# Mutational analysis of a minibinder against a bacterial receiver domain

Target, a bacterial response regulator receiver domain-containing protein: MKDQIQPLQILLLEDDDADVKAVQRTFKKAKIANPIIRAVDGVEGLEILRGTNGREKLNMPYLVLVDLNMPRMGGIDFIRELRADEELKKTIVFILTTSKSQEDKAKAYDLNVAGYIVKEVAGQDFLRLVELVDAYWRIVELPD

Starting minibinder, 82 residues: ELAFYPLDSEDIKKLKEFVADFKEDSPVKFSAENISIEKTEDNTFVISLSSSKDGYPFLNLRFEFKNPKQAKKIVKVILKEQ

The predicted pose of the binder on its target:
């Protein structure tokens, strides 16, 4: 009987604990209860998505929220890995970063990210995008 | 500032018409500046929301559905957030 819809999960790739807490507080204030799974960099993010290195694989539904500046594997290299992986290439990715660089933005666009958000101006409209992706998942999983 | 709404008033008008004129067996295809809906030959519906990459922030979302009722439901969600 447990064929119920799982809530959309947020895989947050962020190495800065203060920024993780800021995202968690923003979601709480907006009453967004979706689970947040944190990875500290792109390597750990891939391990979670692939279920490697002893990690339990994260199953759909999820979206990825990723900072560009992380140790070992940064956000751009992480997204390149996603797009090269046949099982992961359609993953919905939002970049949440401090970078205002036009070069980073152009790279993100070429990698088909769903959105590029600067942390200082992240607001209610970004949270509406999370809600839209959550609604999409619920719609496609429900039988009609 | 993050803008969720790449959709202008003409986009919204066309989405409202899509919902109002919706019929399960009819071909579905329309395009407006920041949104498109297509029905492929294998009965897959694709809804794309995008803004110019020159805008800041930018949006580039693509949703795929297996039946037309699902496409209608997501359009209603988009319209409610407007």
């Amino acid at each position: 009987m447990k064929d119920q819809i799982q809530p959309l999960q947020i895989l947050l790739l962020e190495d800065d604990d203060a920024d993780v807490k800021a995202v968690q507080r923003t979601f709480k204030k907006a009453k967004i209860a979706n689970p947040i799974i944190r990875a500290v960099d792109g390597v750990e993010g891939l391990e979670i998505l692939r279920g490697t290195n002893g990690r339990e694989k994260l199953n759909m539904p999820y979206l990825v929220l990723v900072d560009l500046n992380m140790p070992r594997m940064g956000g751009i290299d992480f997204i390149r890995e996603l797009r090269a992986d046949e099982e992961l290439k359609k993953t919905i990715v939002f970049i949440l970063t401090t970078s205002k660089s036009q070069e980073d933005k152009a790279k993100a666009y070429d990698l088909n990210v769903a959105g590029y958000i600067v942390k200082e101006v992240a607001g209610q409209d970004f949270l509406r995008l999370v809600e839209l992706v959550d609604a999409y998942w619920r719609i496609v999983e429900l039988p009609d | 500032e993050l803008a969720f709404y790449p959709l202008d008033s003409e986009d919204i008008k066309k989405l409202k018409e899509f919902v109002a004129d919706f019929k399960e067996d009819s071909p579905v295809k329309f395009s407006a500046e920041n949104i498109s809906i297509e029905k492929t030959e294998d009965n897959t519906f694709v809804i794309s929301l995008s803004s110019s990459k020159d805008g800041y922030p930018f949006l580039n979302l693509r949703f795929e559905f297996k039946n037309p009722k699902q496409a209608k439901k997501i359009v209603k969600v988009i319209l409610k957030e407007q």

The binder's third strand paired with the target backbone at A114 and Y116, while its second helix lay against a largely hydrophobic surface formed by target L132, A135, Y136 and I139. All structures and binding outcomes here were computed, and none was measured experimentally. Each candidate was compared with its parent, the best design up to that point.

## 1. K53→S and N60→F

Binder K53 rested against target Y109, and N60 formed a backbone hydrogen bond with target A114. The predicted effect was neutral, and the parent was kept. S53 lost steady contact, F60 preserved the backbone bond, and binder Y56 gained a hydrogen bond to target S99. Strand pairing apparently did not require asparagine.

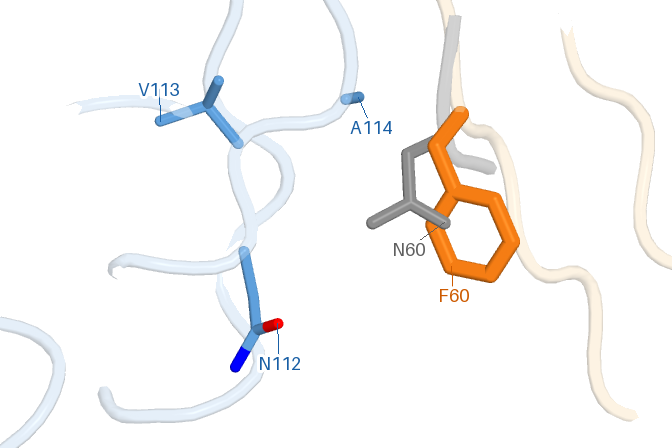
N60→F near target N112, V113 and A114, with the old side chain gray, the new one orange and target residues blue. Each close-up shows one of several predicted models, with close polar atoms joined by dashes; some don't hold up in repeat predictions, and the text doesn't count them.

## 2. F63→Y

F63, on the binder's third strand, sat against target L132, V133 and Y136. Tyrosine was predicted to weaken binding greatly and was discarded. The complex could not be modelled reliably, but the added hydroxyl may have been costly to bury among nonpolar groups.

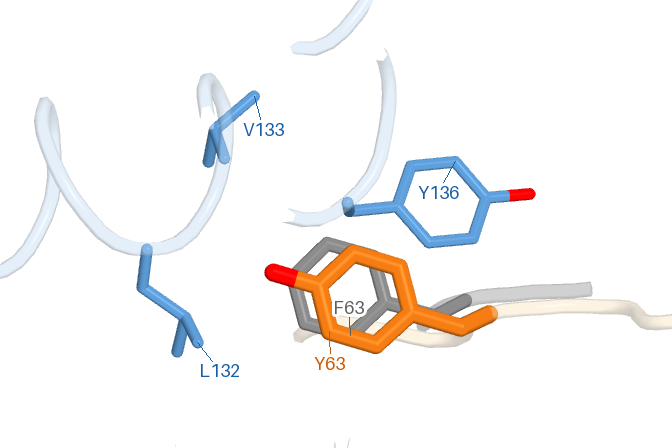
F63→Y beside target L132, V133 and Y136.

## 3. E81→L

On the binder's second helix, E81 held a negative charge close to target E131. The mutation was predicted to strengthen binding, and this candidate became the parent. L81 lay against target E131 and L132, probably replacing charge repulsion with hydrophobic contact.

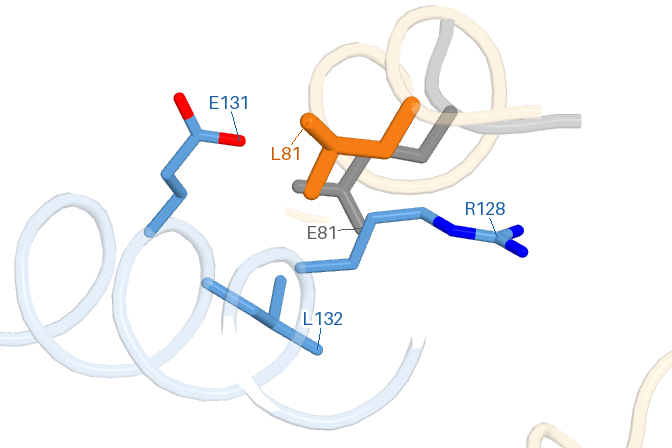
E81→L with target R128, E131 and L132.

## 4. A3→G, F45→W and I74→L

Binder A3 grazed target D125, F45 had no stable target contact, and I74 met target L132, A135, Y136 and I139. The predicted effect was positive, and all three mutations were carried forward. G3 and L74 kept the same partners and W45 stayed off the interface, so the contacts did not explain the gain.

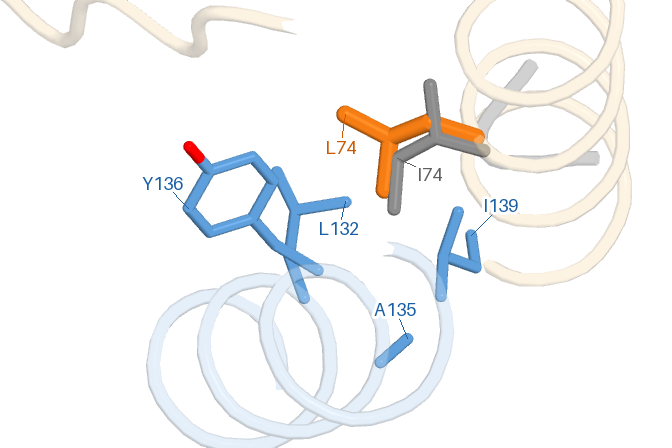
I74→L among target L132, A135, Y136 and I139.

## 5. Y56→F, F58→M and N60→W

Binder Y56 touched target K100, Y116 and V118, hydrogen-bonding to the V118 backbone. F58 lay against target K105, A108, Y109 and Y116, and N60 paired with target A114. Together the mutations were predicted to weaken binding, so the parent stood.

F56 shifted to target Q102 and K105, M58 retained only its backbone bond to Y116, and binder G55 lost its bond to K105. New contacts from W60 to target Y109, V113 and G115 apparently could not compensate.

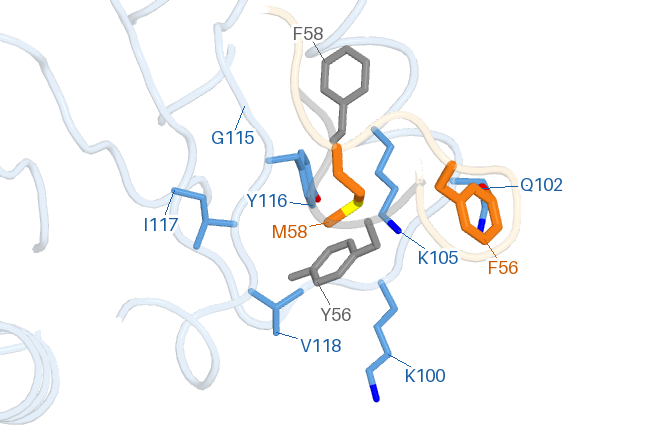
F58→M and Y56→F near target K100, Q102, K105, Y116 and V118.

## 6. Y5→H and P57→I

Binder Y5 and P57 only brushed target D125 and Y116, respectively. This pair was predicted to strengthen binding and entered the parent. I57 packed against target I117, while H5 made no lasting contact and binder F63 lost target V133. Isoleucine suits a strand better than proline does, a plausible explanation, although neither mutation was tested alone.

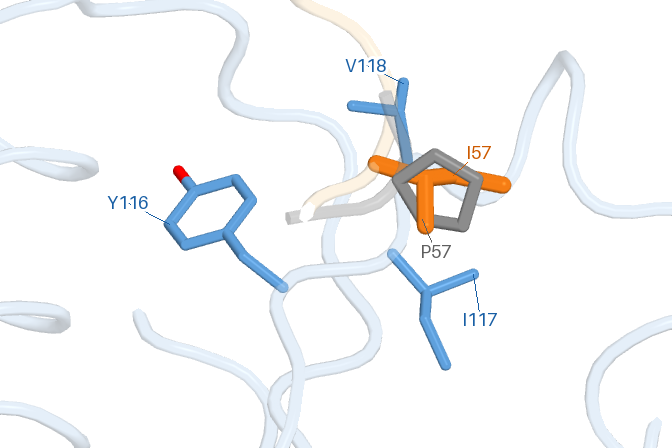
P57→I alongside target Y116, I117 and V118.

## 7. E1→D

The binder's N-terminal E1 had no consistent target partner. Shortening it left predicted binding about the same, and the mutation was not retained. D1 likewise made no steady contact, which probably explained the indifference.

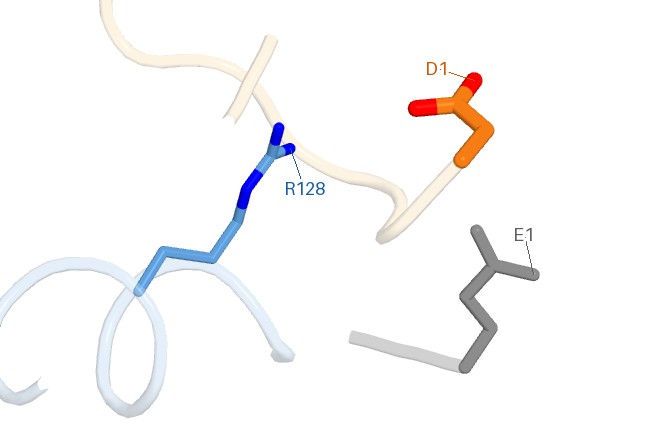
E1→D near target R128, with the old binder superimposed on the new pose.

## 8. L61→A and F63→V

On the third strand, binder L61 contacted target F94 and A114, and F63 contacted target L132 and Y136. The predicted effect was strongly negative, and both mutations were dropped. No reliable binding mode emerged. Shrinking both side chains may have hollowed out the hydrophobic center of the interface.

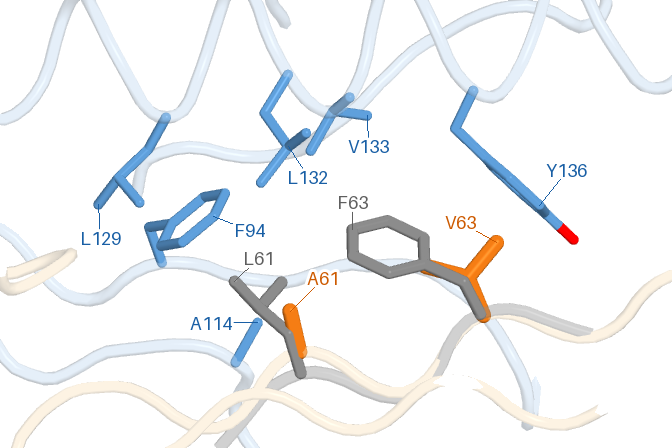
F63→V and L61→A, overlaid on the parent's pose, with target F94, A114, L132 and Y136.

## 9. F4→M, F58→Q and L74→Q

Binder F4 leaned on target R128 and L129, F58 occupied the patch around target Y109, and L74 met the target helix from L132 to I139. These mutations were predicted to weaken binding sharply and were rejected.

M4 kept its partners, but Q58 retained only Y109 and the backbone bond to target Y116. Q74 hydrogen-bonded to the L132 backbone and touched Y136 and I139, while binder I78 lost L132. Polar amides were probably poor substitutes on these hydrophobic surfaces.

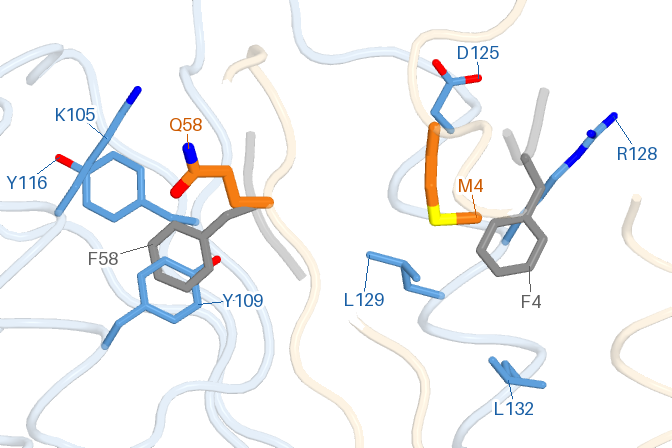
F58→Q and F4→M with target K105, Y109, Y116, R128 and L129.

## 10. L74→A and L81→H

Binder L74 touched target L132, A135, Y136 and I139, and L81 touched target R128 and L132. A large negative effect was predicted, leaving the parent in place. A74 scarcely reached I139, and H81 contacted target E131 instead, suggesting that the binder helix had lost much of its nonpolar grip.

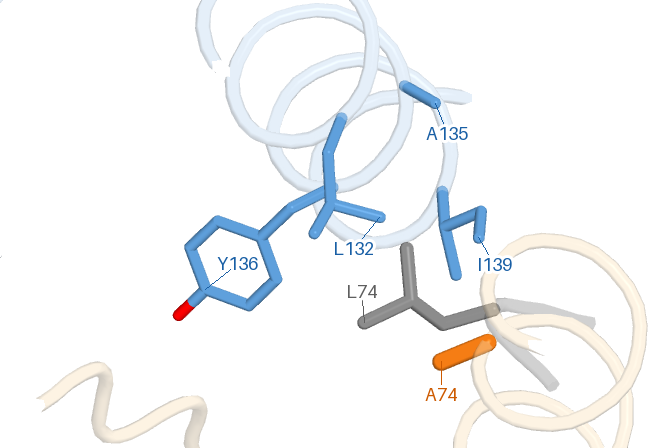
L74→A facing target L132, A135, Y136 and I139.

## 11. K73→I

Binder K73, on the second helix, rested on target I139. Predicted binding was essentially unchanged, and lysine was kept. I73 also touched I139, so this contact seemed not to need a charge. Binder Y56 gained hydrogen bonds to the backbone of target D125 and F126, without evident benefit.

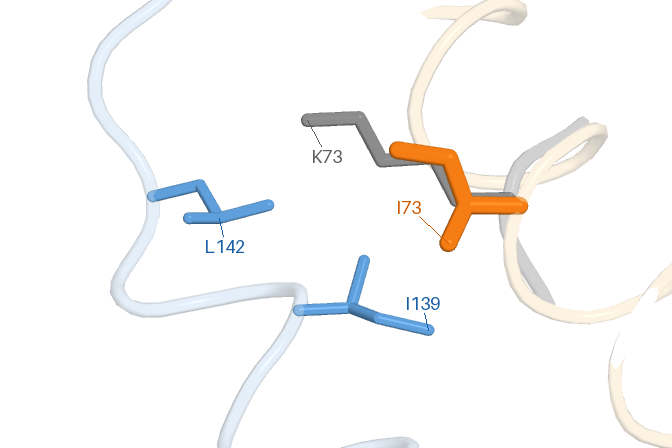
K73→I next to target I139 and L142.

## 12. L59→M, L61→V and K73→L

Binder L59 contacted target L129, L61 met target F94 and A114, and K73 touched target I139. The combination was predicted to weaken binding substantially and was set aside.

M59 and L73 held their contacts, but V61 no longer reached F94. Binder L74 also lost target A135, while I57 gained target V121. The shorter side chain at 61 was a likely contributor, though its effect was not isolated.

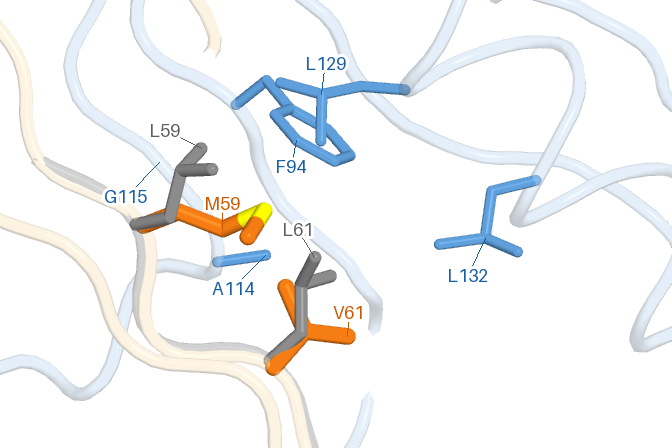
L61→V and L59→M with target F94, A114 and L129.

## 13. F58→S, L61→Q and E64→D

Binder F58 covered the target's Y109 patch, L61 met target F94 and A114, and E64 formed a salt bridge with target K90. The predicted effect was strongly negative, and the parent remained.

S58 hydrogen-bonded to Y109 but lost the pairing with target Y116, Q61 lost F94, and D64 lost the salt bridge. Binder L74 and I78 also shed contacts. The new polar bonds apparently could not offset such widespread losses.

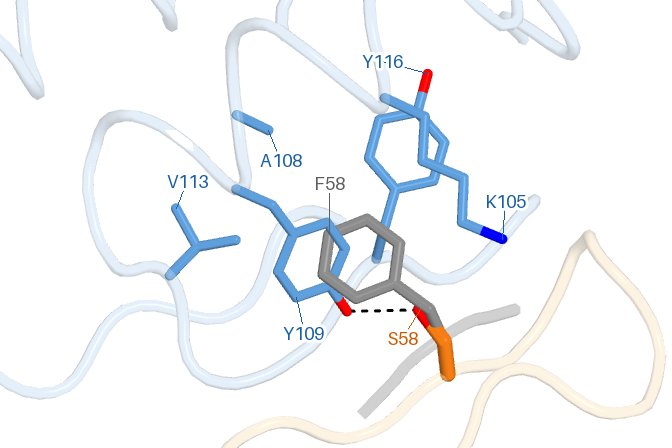
F58→S among target K105, A108, Y109, V113 and Y116.

## 14. N60→H, Q70→M and L81→A

Binder N60 paired with target A114, Q70 hydrogen-bonded to the backbone of target I139, and L81 lay on target R128 and L132. The mutations were predicted to weaken binding and were not adopted.

H60 maintained the pairing, M70 touched I139 without the hydrogen bond, and A81 fell out of contact. Either loss could have mattered, even though binder F63 regained target V133.

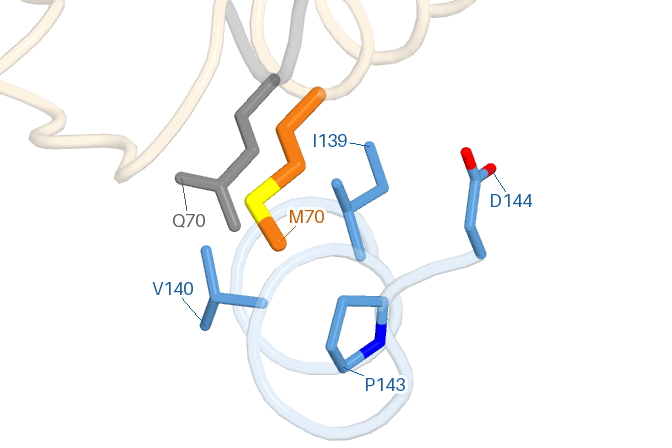
Q70→M near target I139, V140, P143 and D144.

## 15. E1→L, F58→I and N60→M

Binder E1 lacked a stable partner, F58 filled the target's Y109 patch and paired with Y116, and N60 paired with target A114. Much weaker binding was predicted, so the parent was retained.

L1 brushed target V118, and M60 kept its backbone bond. I58 only skimmed target A114, G115 and Y116, while binder I57 now met Y109. A branched side chain at 58 may have failed to replace the flat ring, unsettling the strand.

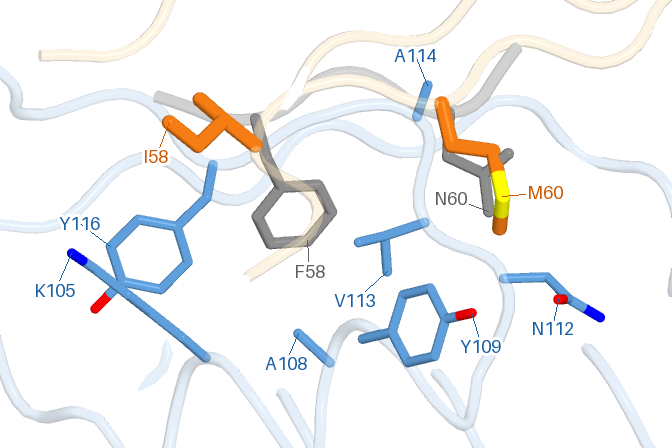
F58→I and N60→M with target K105, A108, Y109, A114 and Y116.

## 16. L2→A, F63→V and E64→K

Binder L2 grazed target D125, F63 contacted target L132 and Y136, and E64 formed its salt bridge with target K90. The predicted effect was large and negative, and the candidate was discarded.

A2 still grazed D125, but V63 lost L132, and K64 kept only its backbone bond to Y136. Reduced hydrophobic packing and a reversed charge near K90 could both have contributed.

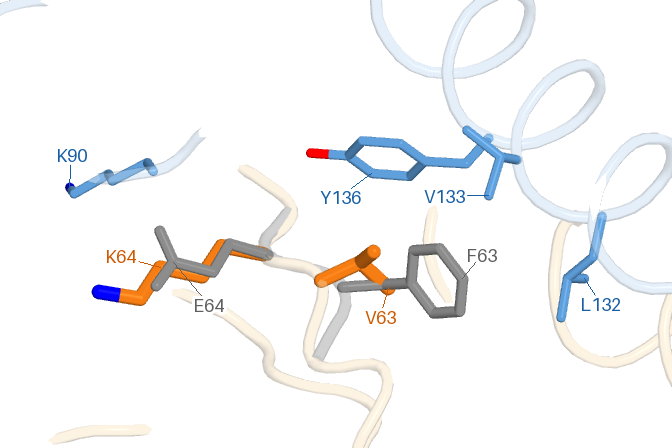
E64→K and F63→V beside target K90, L132, V133 and Y136.

## 17. L2→Y

Binder L2, in the N-terminal loop, made only slight contact with target D125. Tyrosine had no appreciable predicted effect and was not carried forward. Y2 merely brushed target V121 and D125, consistent with a peripheral position.

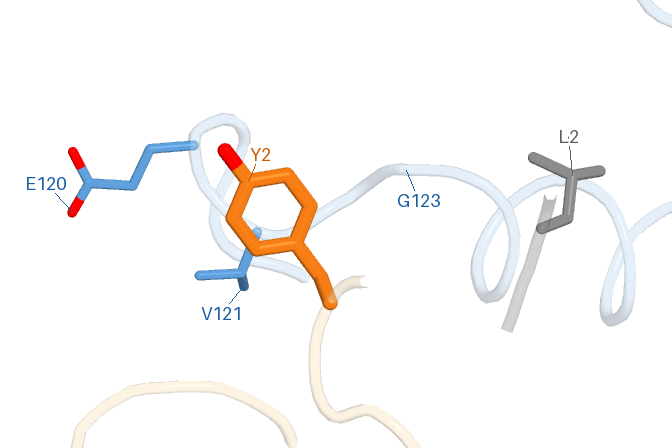
L2→Y near target E120, V121 and G123, with the old binder superimposed on the new pose.

## Final design and target preferences

The best design was candidate 6, carrying A3→G, Y5→H, F45→W, P57→I, I74→L and E81→L. It was predicted to bind far more strongly than the starting design, with a confidently modelled interface.

Final sequence: ELGFHPLDSEDIKKLKEFVADFKEDSPVKFSAENISIEKTEDNTWVISLSSSKDGYIFLNLRFEFKNPKQAKKLVKVILKLQ

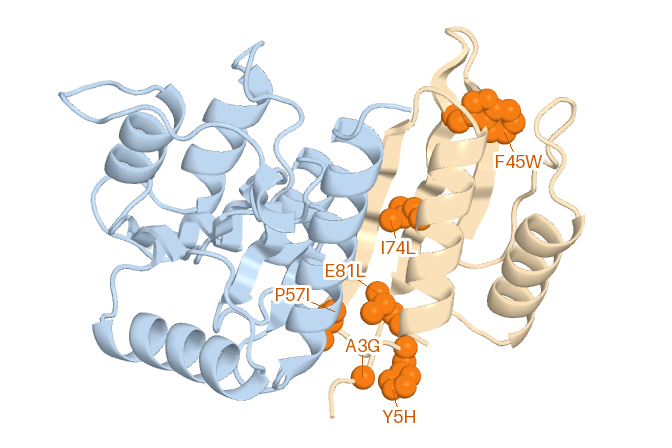
The final complex, with the target pale blue, the binder pale orange and side chains that differ from the start shown as orange spheres.

The predictions favored a binder strand paired with target A114 and Y116 and bearing large nonpolar side chains: F58 against target K105, A108, Y109 and Y116, L61 reaching target F94, and F63 against target L132 and Y136. Isoleucine at 57 and glutamate at 64, opposite target K90, were also favored, though on evidence from combined mutations. On the binder helix, the predictions favored leucine at 74 and 81 around target L132, and possibly a hydrogen-bonding glutamine at 70. Binder positions 1, 2, 53, 60 and 73 tolerated at least one substitution.

The clearest features to avoid, each isolated by a single mutation, were a tyrosine hydroxyl at binder position 63 and glutamate at 81 beside target E131. Predictions for combined mutations also argued against losing the ring at 58, placing small or polar residues at 61 or 74, shrinking 63 or 81, and breaking the salt bridge at 64.